User: The target is bacterial ATPase P, possibly a single domain of it.

Target sequence: MMKIEIPGKGKINFKYLVSDFTGTLSIDGNLVPGVKEKLNQIAQFLEIYILTADTFGKAKEALKETKVKTYILEPENEDLQKENFIKKLGSEYVIALGNGKNDRKMVKQAKIGIAVMLEEGCAVETLINADIVVKSPIDALNLILNPKRLIAVLRT

Starting binder: REYDLRNVKSVDVDENGNFLEIELEDGDKILFSNFNFTKERMERFLERMRLDAERLYEAAKKAVEKIEDERRRRIIQSFADAIEEVLQ

This is the structural model for those sequences.
Amino acid sequence: MMKIEIPGKGKINFKYLVSDFTGTLSIDGNLVPGVKEKLNQIAQFLEIYILTADTFGKAKEALKETKVKTYILEPENEDLQKENFIKKLGSEYVIALGNGKNDRKMVKQAKIGIAVMLEEGCAVETLINADIVVKSPIDALNLILNPKRLIAVLRT
Amino acid sequence: REYDLRNVKSVDVDENGNFLEIELEDGDKILFSNFNFTKERMERFLERMRLDAERLYEAAKKAVEKIEDERRRRIIQSFADAIEEVLQ
Repeated sequence: MMKIEIPGKGKINFKYLVSDFTGTLSIDGNLVPGVKEKLNQIAQFLEIYILTADTFGKAKEALKETKVKTYILEPENEDLQKENFIKKLGSEYVIALGNGKNDRKMVKQAKIGIAVMLEEGCAVETLINADIVVKSPIDALNLILNPKRLIAVLRT
Repeated sequence: REYDLRNVKSVDVDENGNFLEIELEDGDKILFSNFNFTKERMERFLERMRLDAERLYEAAKKAVEKIEDERRRRIIQSFADAIEEVLQ
């Protein structure tokens, strides 16, 4: 659990980190170096969910030895299923990471949505629906690990 | 054409009735957050997820027998019914 206060947004109590895998945490199915270690650090105080449509187990293999819960989403209407997952967790407790068009509703729905503009690209609809844009998953995870950065970016 | 079918361990619905979860023997979980279960949707799901219809149906039936909460039970029953249509 992570409690912060952001002037202009109020007091926030984060319980969950939710992220897409492909193109958000990985490039060509390989985790960006350093992501595993930072996920395990964050797992000490947030529950971490990775939402994927990967039916070949690439996400599970890449995320082995991490303290995350990986869910394979039923492959129909992924954007709505991601959004609904956030709603059912309780949107006010969630930080969400995404890059693809299928992430646009999830990042908008979460209390804080982060668009990750990595080498596989980031959909414009996801960029405009997010609260923060970063150039790597390392930068996104470091906002969580160093919450003064997160507060500075979003405060009014 | 050459592919591994993934082995189903169990079917469940969470305490709040929000998600239908399929746990696989290897520990992975497949998740439904939309409960409009149709034959056609289940056919596509089984193919894409590489699951055996009979094994999934049997896991769903076991869950229906175990779950006391009527709302959670009805969700799984609806799921099982759609899979049964695939088997026919």

All structures and binding effects discussed here are computed, not measured. What does F32Q, in the binder's third strand, do?

Advisor: Predicted binding is reduced. Binder F32 rests against target E74, which glutamine only grazes, and the salt bridge from binder R44 to target E76 disappears. The starting binder remains the running best.

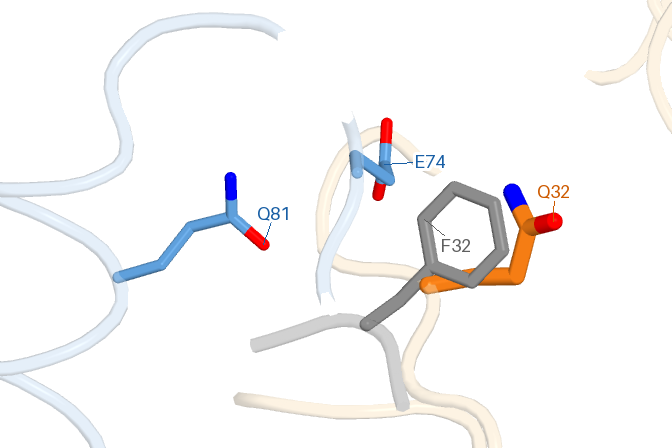
F32Q near target E74 and Q81, with the old side chain gray, the new one orange and target residues blue. Each close-up shows one of several predicted models, with close polar atoms joined by dashes; the description keeps to bonds found in a majority of the models.

User: What about F32Y?

Advisor: This is also predicted to impair binding. Tyrosine keeps the ring but hardly reaches target E74, and binder R41 loses its salt bridge to that residue.

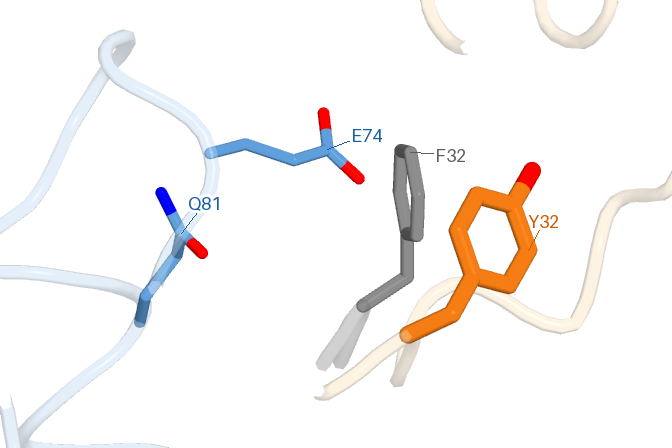
F32Y with target E74 and Q81.

User: And F45Y, in the first helix?

Advisor: The predicted effect is strongly negative. Binder F45 lies against target E74, but with tyrosine the binder cannot be placed reliably. The added hydroxyl may be hard to accommodate.

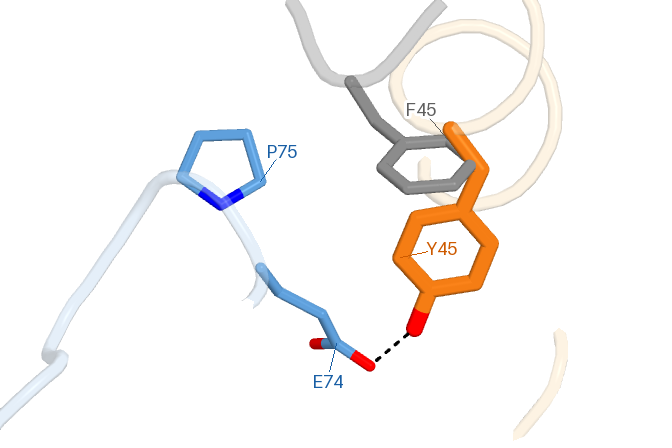
F45Y with target E74 and P75.

User: How does F32T fare?

Advisor: Predicted binding is reduced. Threonine keeps the contact with target E74 and adds a hydrogen bond to it, while binder R50 gains one to the backbone of target T55. These contacts do not explain the decline.

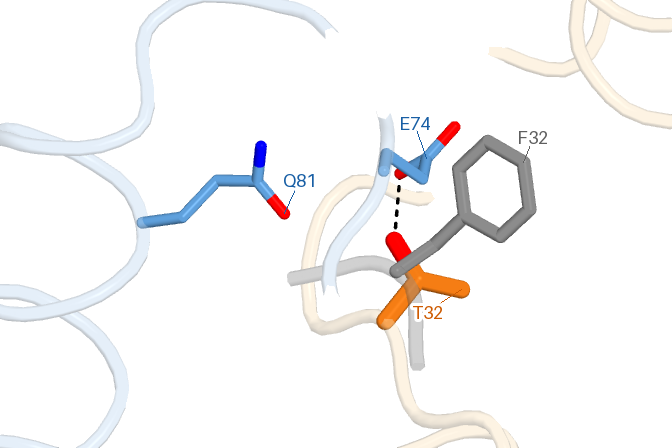
F32T beside target E74 and Q81.

User: And F32H?

Advisor: It is predicted to impair binding greatly. No dependable arrangement emerges, so the fate of the contact with target E74 is unknown. All four replacements so far add polarity at position 32, which suggests it prefers a nonpolar side chain.

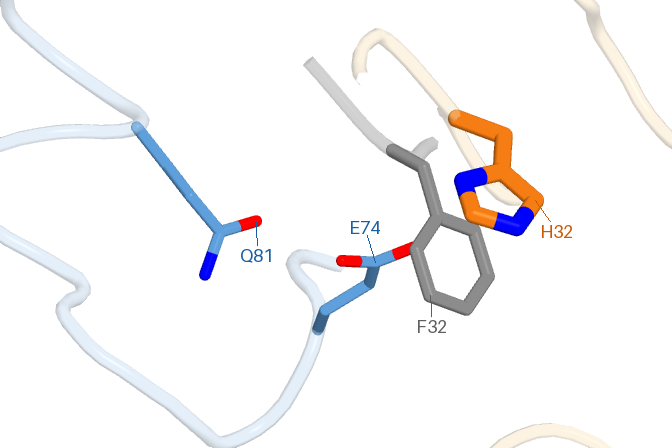
F32H beside target E74 and Q81.

User: What happens next door, with L31F?

Advisor: The predicted effect is negative. Binder L31 sits against target Y71 and F85 and pairs its backbone with target I72. With phenylalanine the placement is uncertain, perhaps because the ring is too bulky.

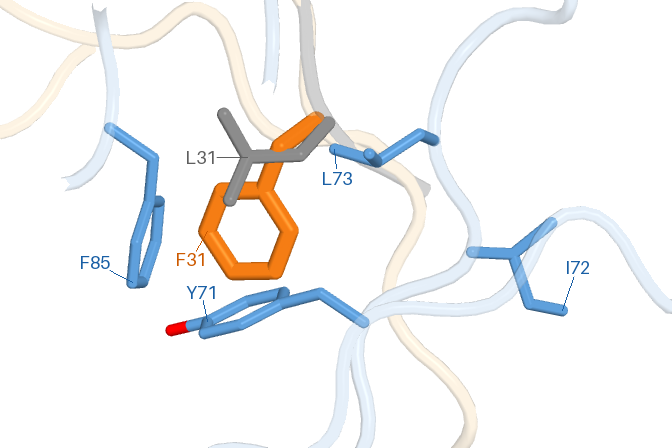
L31F laid onto the earlier pose, with target Y71, I72, L73 and F85.

User: What about D28N/L31F/F45W?

Advisor: Predicted binding is reduced. In the third strand, N28 still meets target K60 and I72, and in the helix W45 still meets target E74. Binder F31 touches target Y71, L73 and F85 but lacks the backbone hydrogen bond to I72. Disturbed strand pairing could account for both L31F designs, though the blame here may be shared.

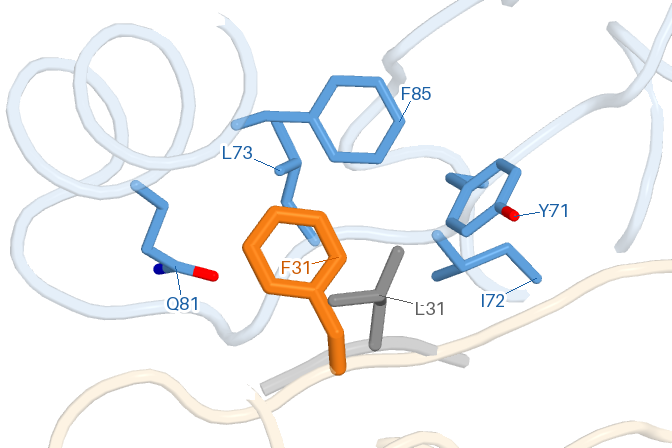
L31F among target Y71, I72, L73, Q81 and F85.

User: And N7K/F32L/S33P?

Advisor: This design is predicted to impair binding, and its placement is unreliable. Beforehand, binder loop residue N7 has no stable target contact, F32 meets target E74, and S33, in the third strand, hydrogen-bonds to target N84 and K88. Proline lacks serine's hydroxyl and backbone NH, but its effect is not isolated.

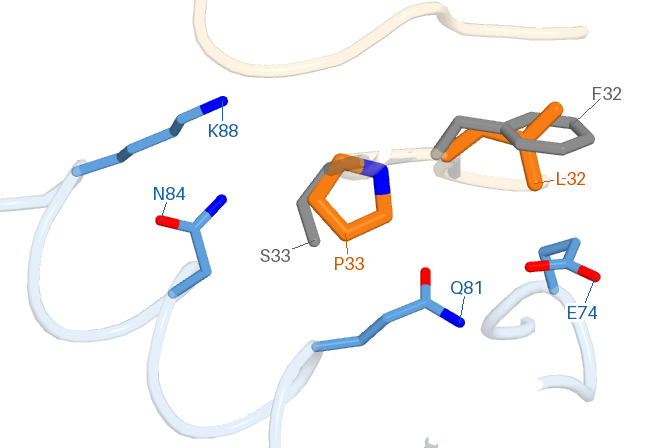
S33P and F32L laid onto the earlier pose, with target E74, Q81, N84 and K88.

User: What does D28I do?

Advisor: Predicted binding is improved, making this the running best. Aspartate touches target K60 and I72, whereas isoleucine settles against I72, plausibly a better match for that nonpolar side chain. Binder R6 gains a hydrogen bond to the backbone of target T55, and L31 reaches target L73. Binder D26 loses its hydrogen bond to target K60, and F45 its contact with target E74.

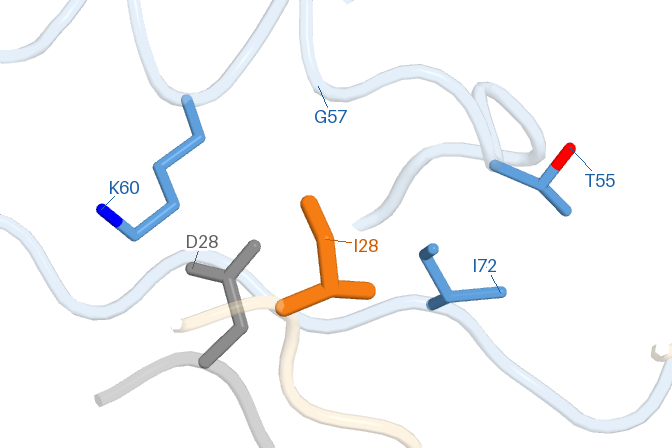
D28I with target T55, G57, K60 and I72.

User: On top of that, N18E/N34H/R48M?

Advisor: Predicted binding is sharply reduced, with no trustworthy placement. In the running best, loop residue N18 hydrogen-bonds to target K88, loop residue N34 brushes target N84, and R48 in the first helix bonds to the backbone of target P75. Losing those bonds may matter, but no single replacement can be blamed.

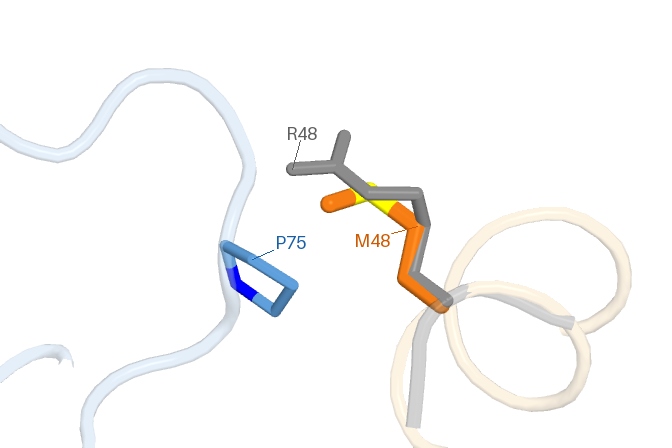
R48M laid onto the earlier pose, with target P75.

User: How about K29I/F35R/M49H?

Advisor: The predicted effect is strongly positive, and this becomes the running best. In the third strand, I29 keeps lysine's contact with target Y71 and extends the backbone pairing from target I72 to T70, perhaps because isoleucine favors strands. In the first helix, M49 touches target T55 and P75, while H49 touches T55 and hydrogen-bonds to it. Loop position 35 trades a faint contact with target K88 for one with E74.

The binder also shifts. Its R6 gains contacts with target T55 and F56, and E21 forms a salt bridge with target K88, while N18 leaves K88 and F19 leaves target F85. The credit belongs to the set.

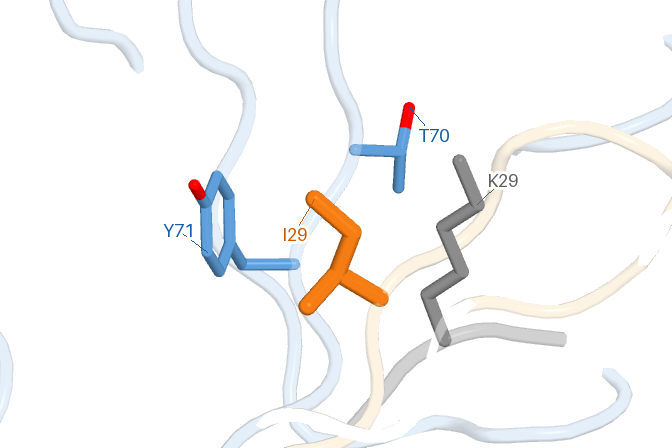
K29I with target T70 and Y71.

User: What if N18Y is added?

Advisor: Predicted binding is greatly reduced. Neither asparagine nor tyrosine holds a steady target contact here, but the binder moves: R6 loses a hydrogen bond to target T55 and its contact with F56, and I28 parts from target K60. New contacts from binder R35 and R48 apparently do not compensate. The running best stands.

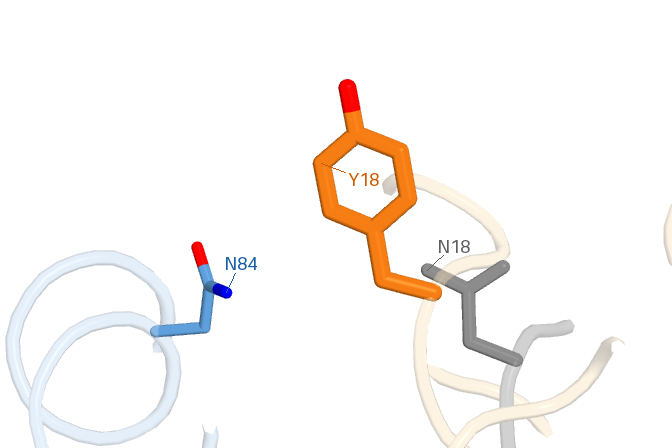
N18Y with target N84.

User: And N18Y/F32L/E70P?

Advisor: This is predicted to improve binding, and all three carry forward. Binder Y18 now lies against target N84, K87 and K88. L32 makes firm contact with target E74, which F32 only skims in the preceding running best. Binder D14 gains target K88, and F19 gains target Q81 and N84. Binder position 70, in the third helix, has no steady target contact either way. Since N18Y alone is unfavorable, its value seems to depend on one or both companions.

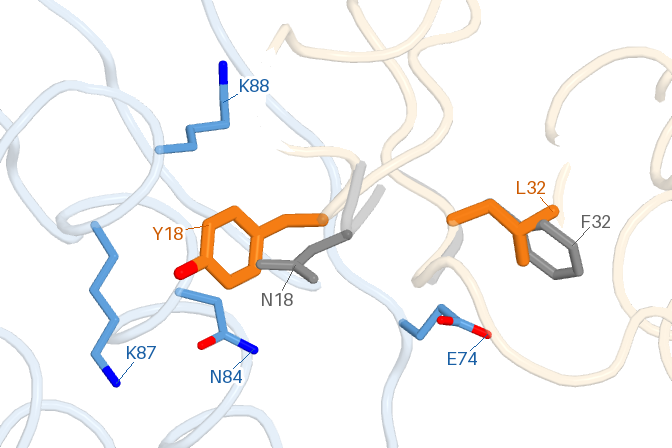
N18Y and F32L, with the old binder laid onto the new pose, beside target E74, N84, K87 and K88.

User: What does N16L/L20V/S33P do?

Advisor: Predicted binding is improved, giving a new running best. Loop residue L16 leans on target K88, which asparagine scarcely reaches. Position 20, in the second strand, makes no lasting target contact before or after. P33 exchanges serine's hydrogen bonds to target E74 for packing against E74 and Q81. Binder D26, L31 and F45 regain contacts with target K60, L73 and E74, respectively, though R41 loses its salt bridge. Added packing may outweigh the lost polar bonds. F32L and S33P both appear in an earlier unfavorable design, so context probably matters.

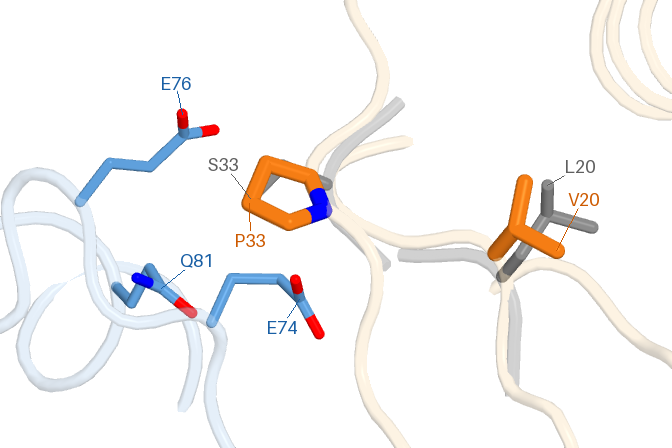
S33P and L20V with target E74, E76 and Q81.

User: And R6I/D14K/I29M?

Advisor: The predicted effect is negative, so these are not kept. Loop residue I6 still touches target F56 but loses arginine's hydrogen bonds to T55. Loop residue K14 still touches target K88, now pairing like charges. M29 preserves the strand pairing and adds target K69, while binder L16 and I30 lose target K88 and I72, respectively. Lost hydrogen bonds and charge repulsion are plausible causes, though neither is isolated.

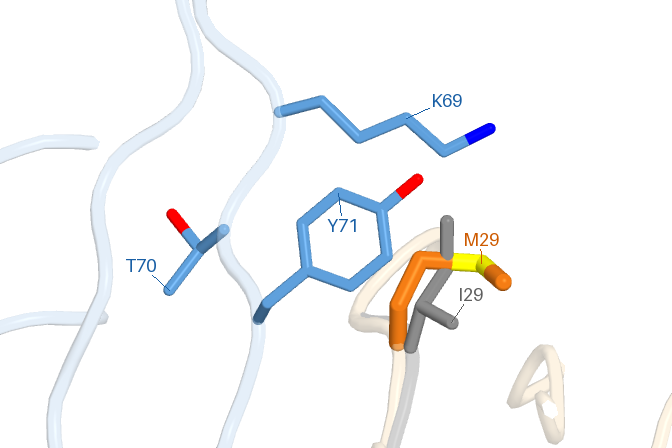
I29M with target K69, T70 and Y71.

User: Which design is best overall, and what does this target want?

Advisor: The best carries N16L/N18Y/L20V/D28I/K29I/F32L/S33P/F35R/M49H/E70P. Its predicted binding is much improved over the start, and its interface is modelled with confidence.

Final binder: REYDLRNVKSVDVDELGYFVEIELEDGIIILLPNRNFTKERMERFLERHRLDAERLYEAAKKAVEKIEDPRRRRIIQSFADAIEEVLQ

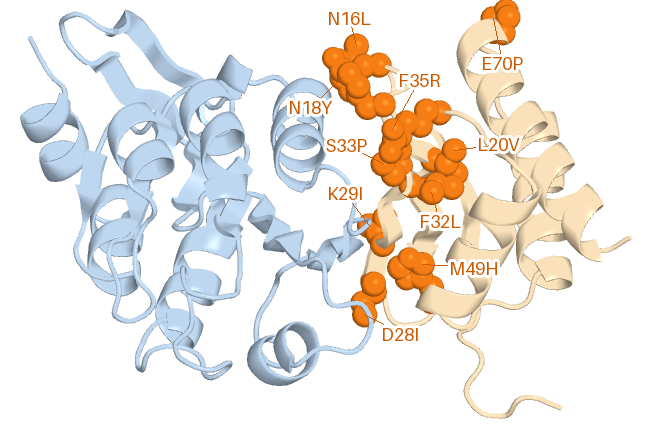
The final complex, with the target pale blue, the binder pale orange and side chains that differ from the start as orange spheres.

The predictions favor a nonpolar third strand whose backbone pairs with target T70 and I72. That means isoleucine at binder position 28, the only replacement favorable on its own, along with I29, I30, L31, L32 and P33. Binder L16, Y18 and F19 supply nonpolar and aromatic cover for the target helix from Q81 to K88, with acidic D14 and E21 beside K88. Hydrogen-bonding side chains suit the target loops: binder R6 and H49 at T55, R48 at E74 and R35 at E76. Most of these are supported only in combination or by their modelled contacts.

The predictions disfavor polar groups at binder position 32, tyrosine at 45, phenylalanine at 31, N18Y by itself, and the tested combinations that remove R6 or R48.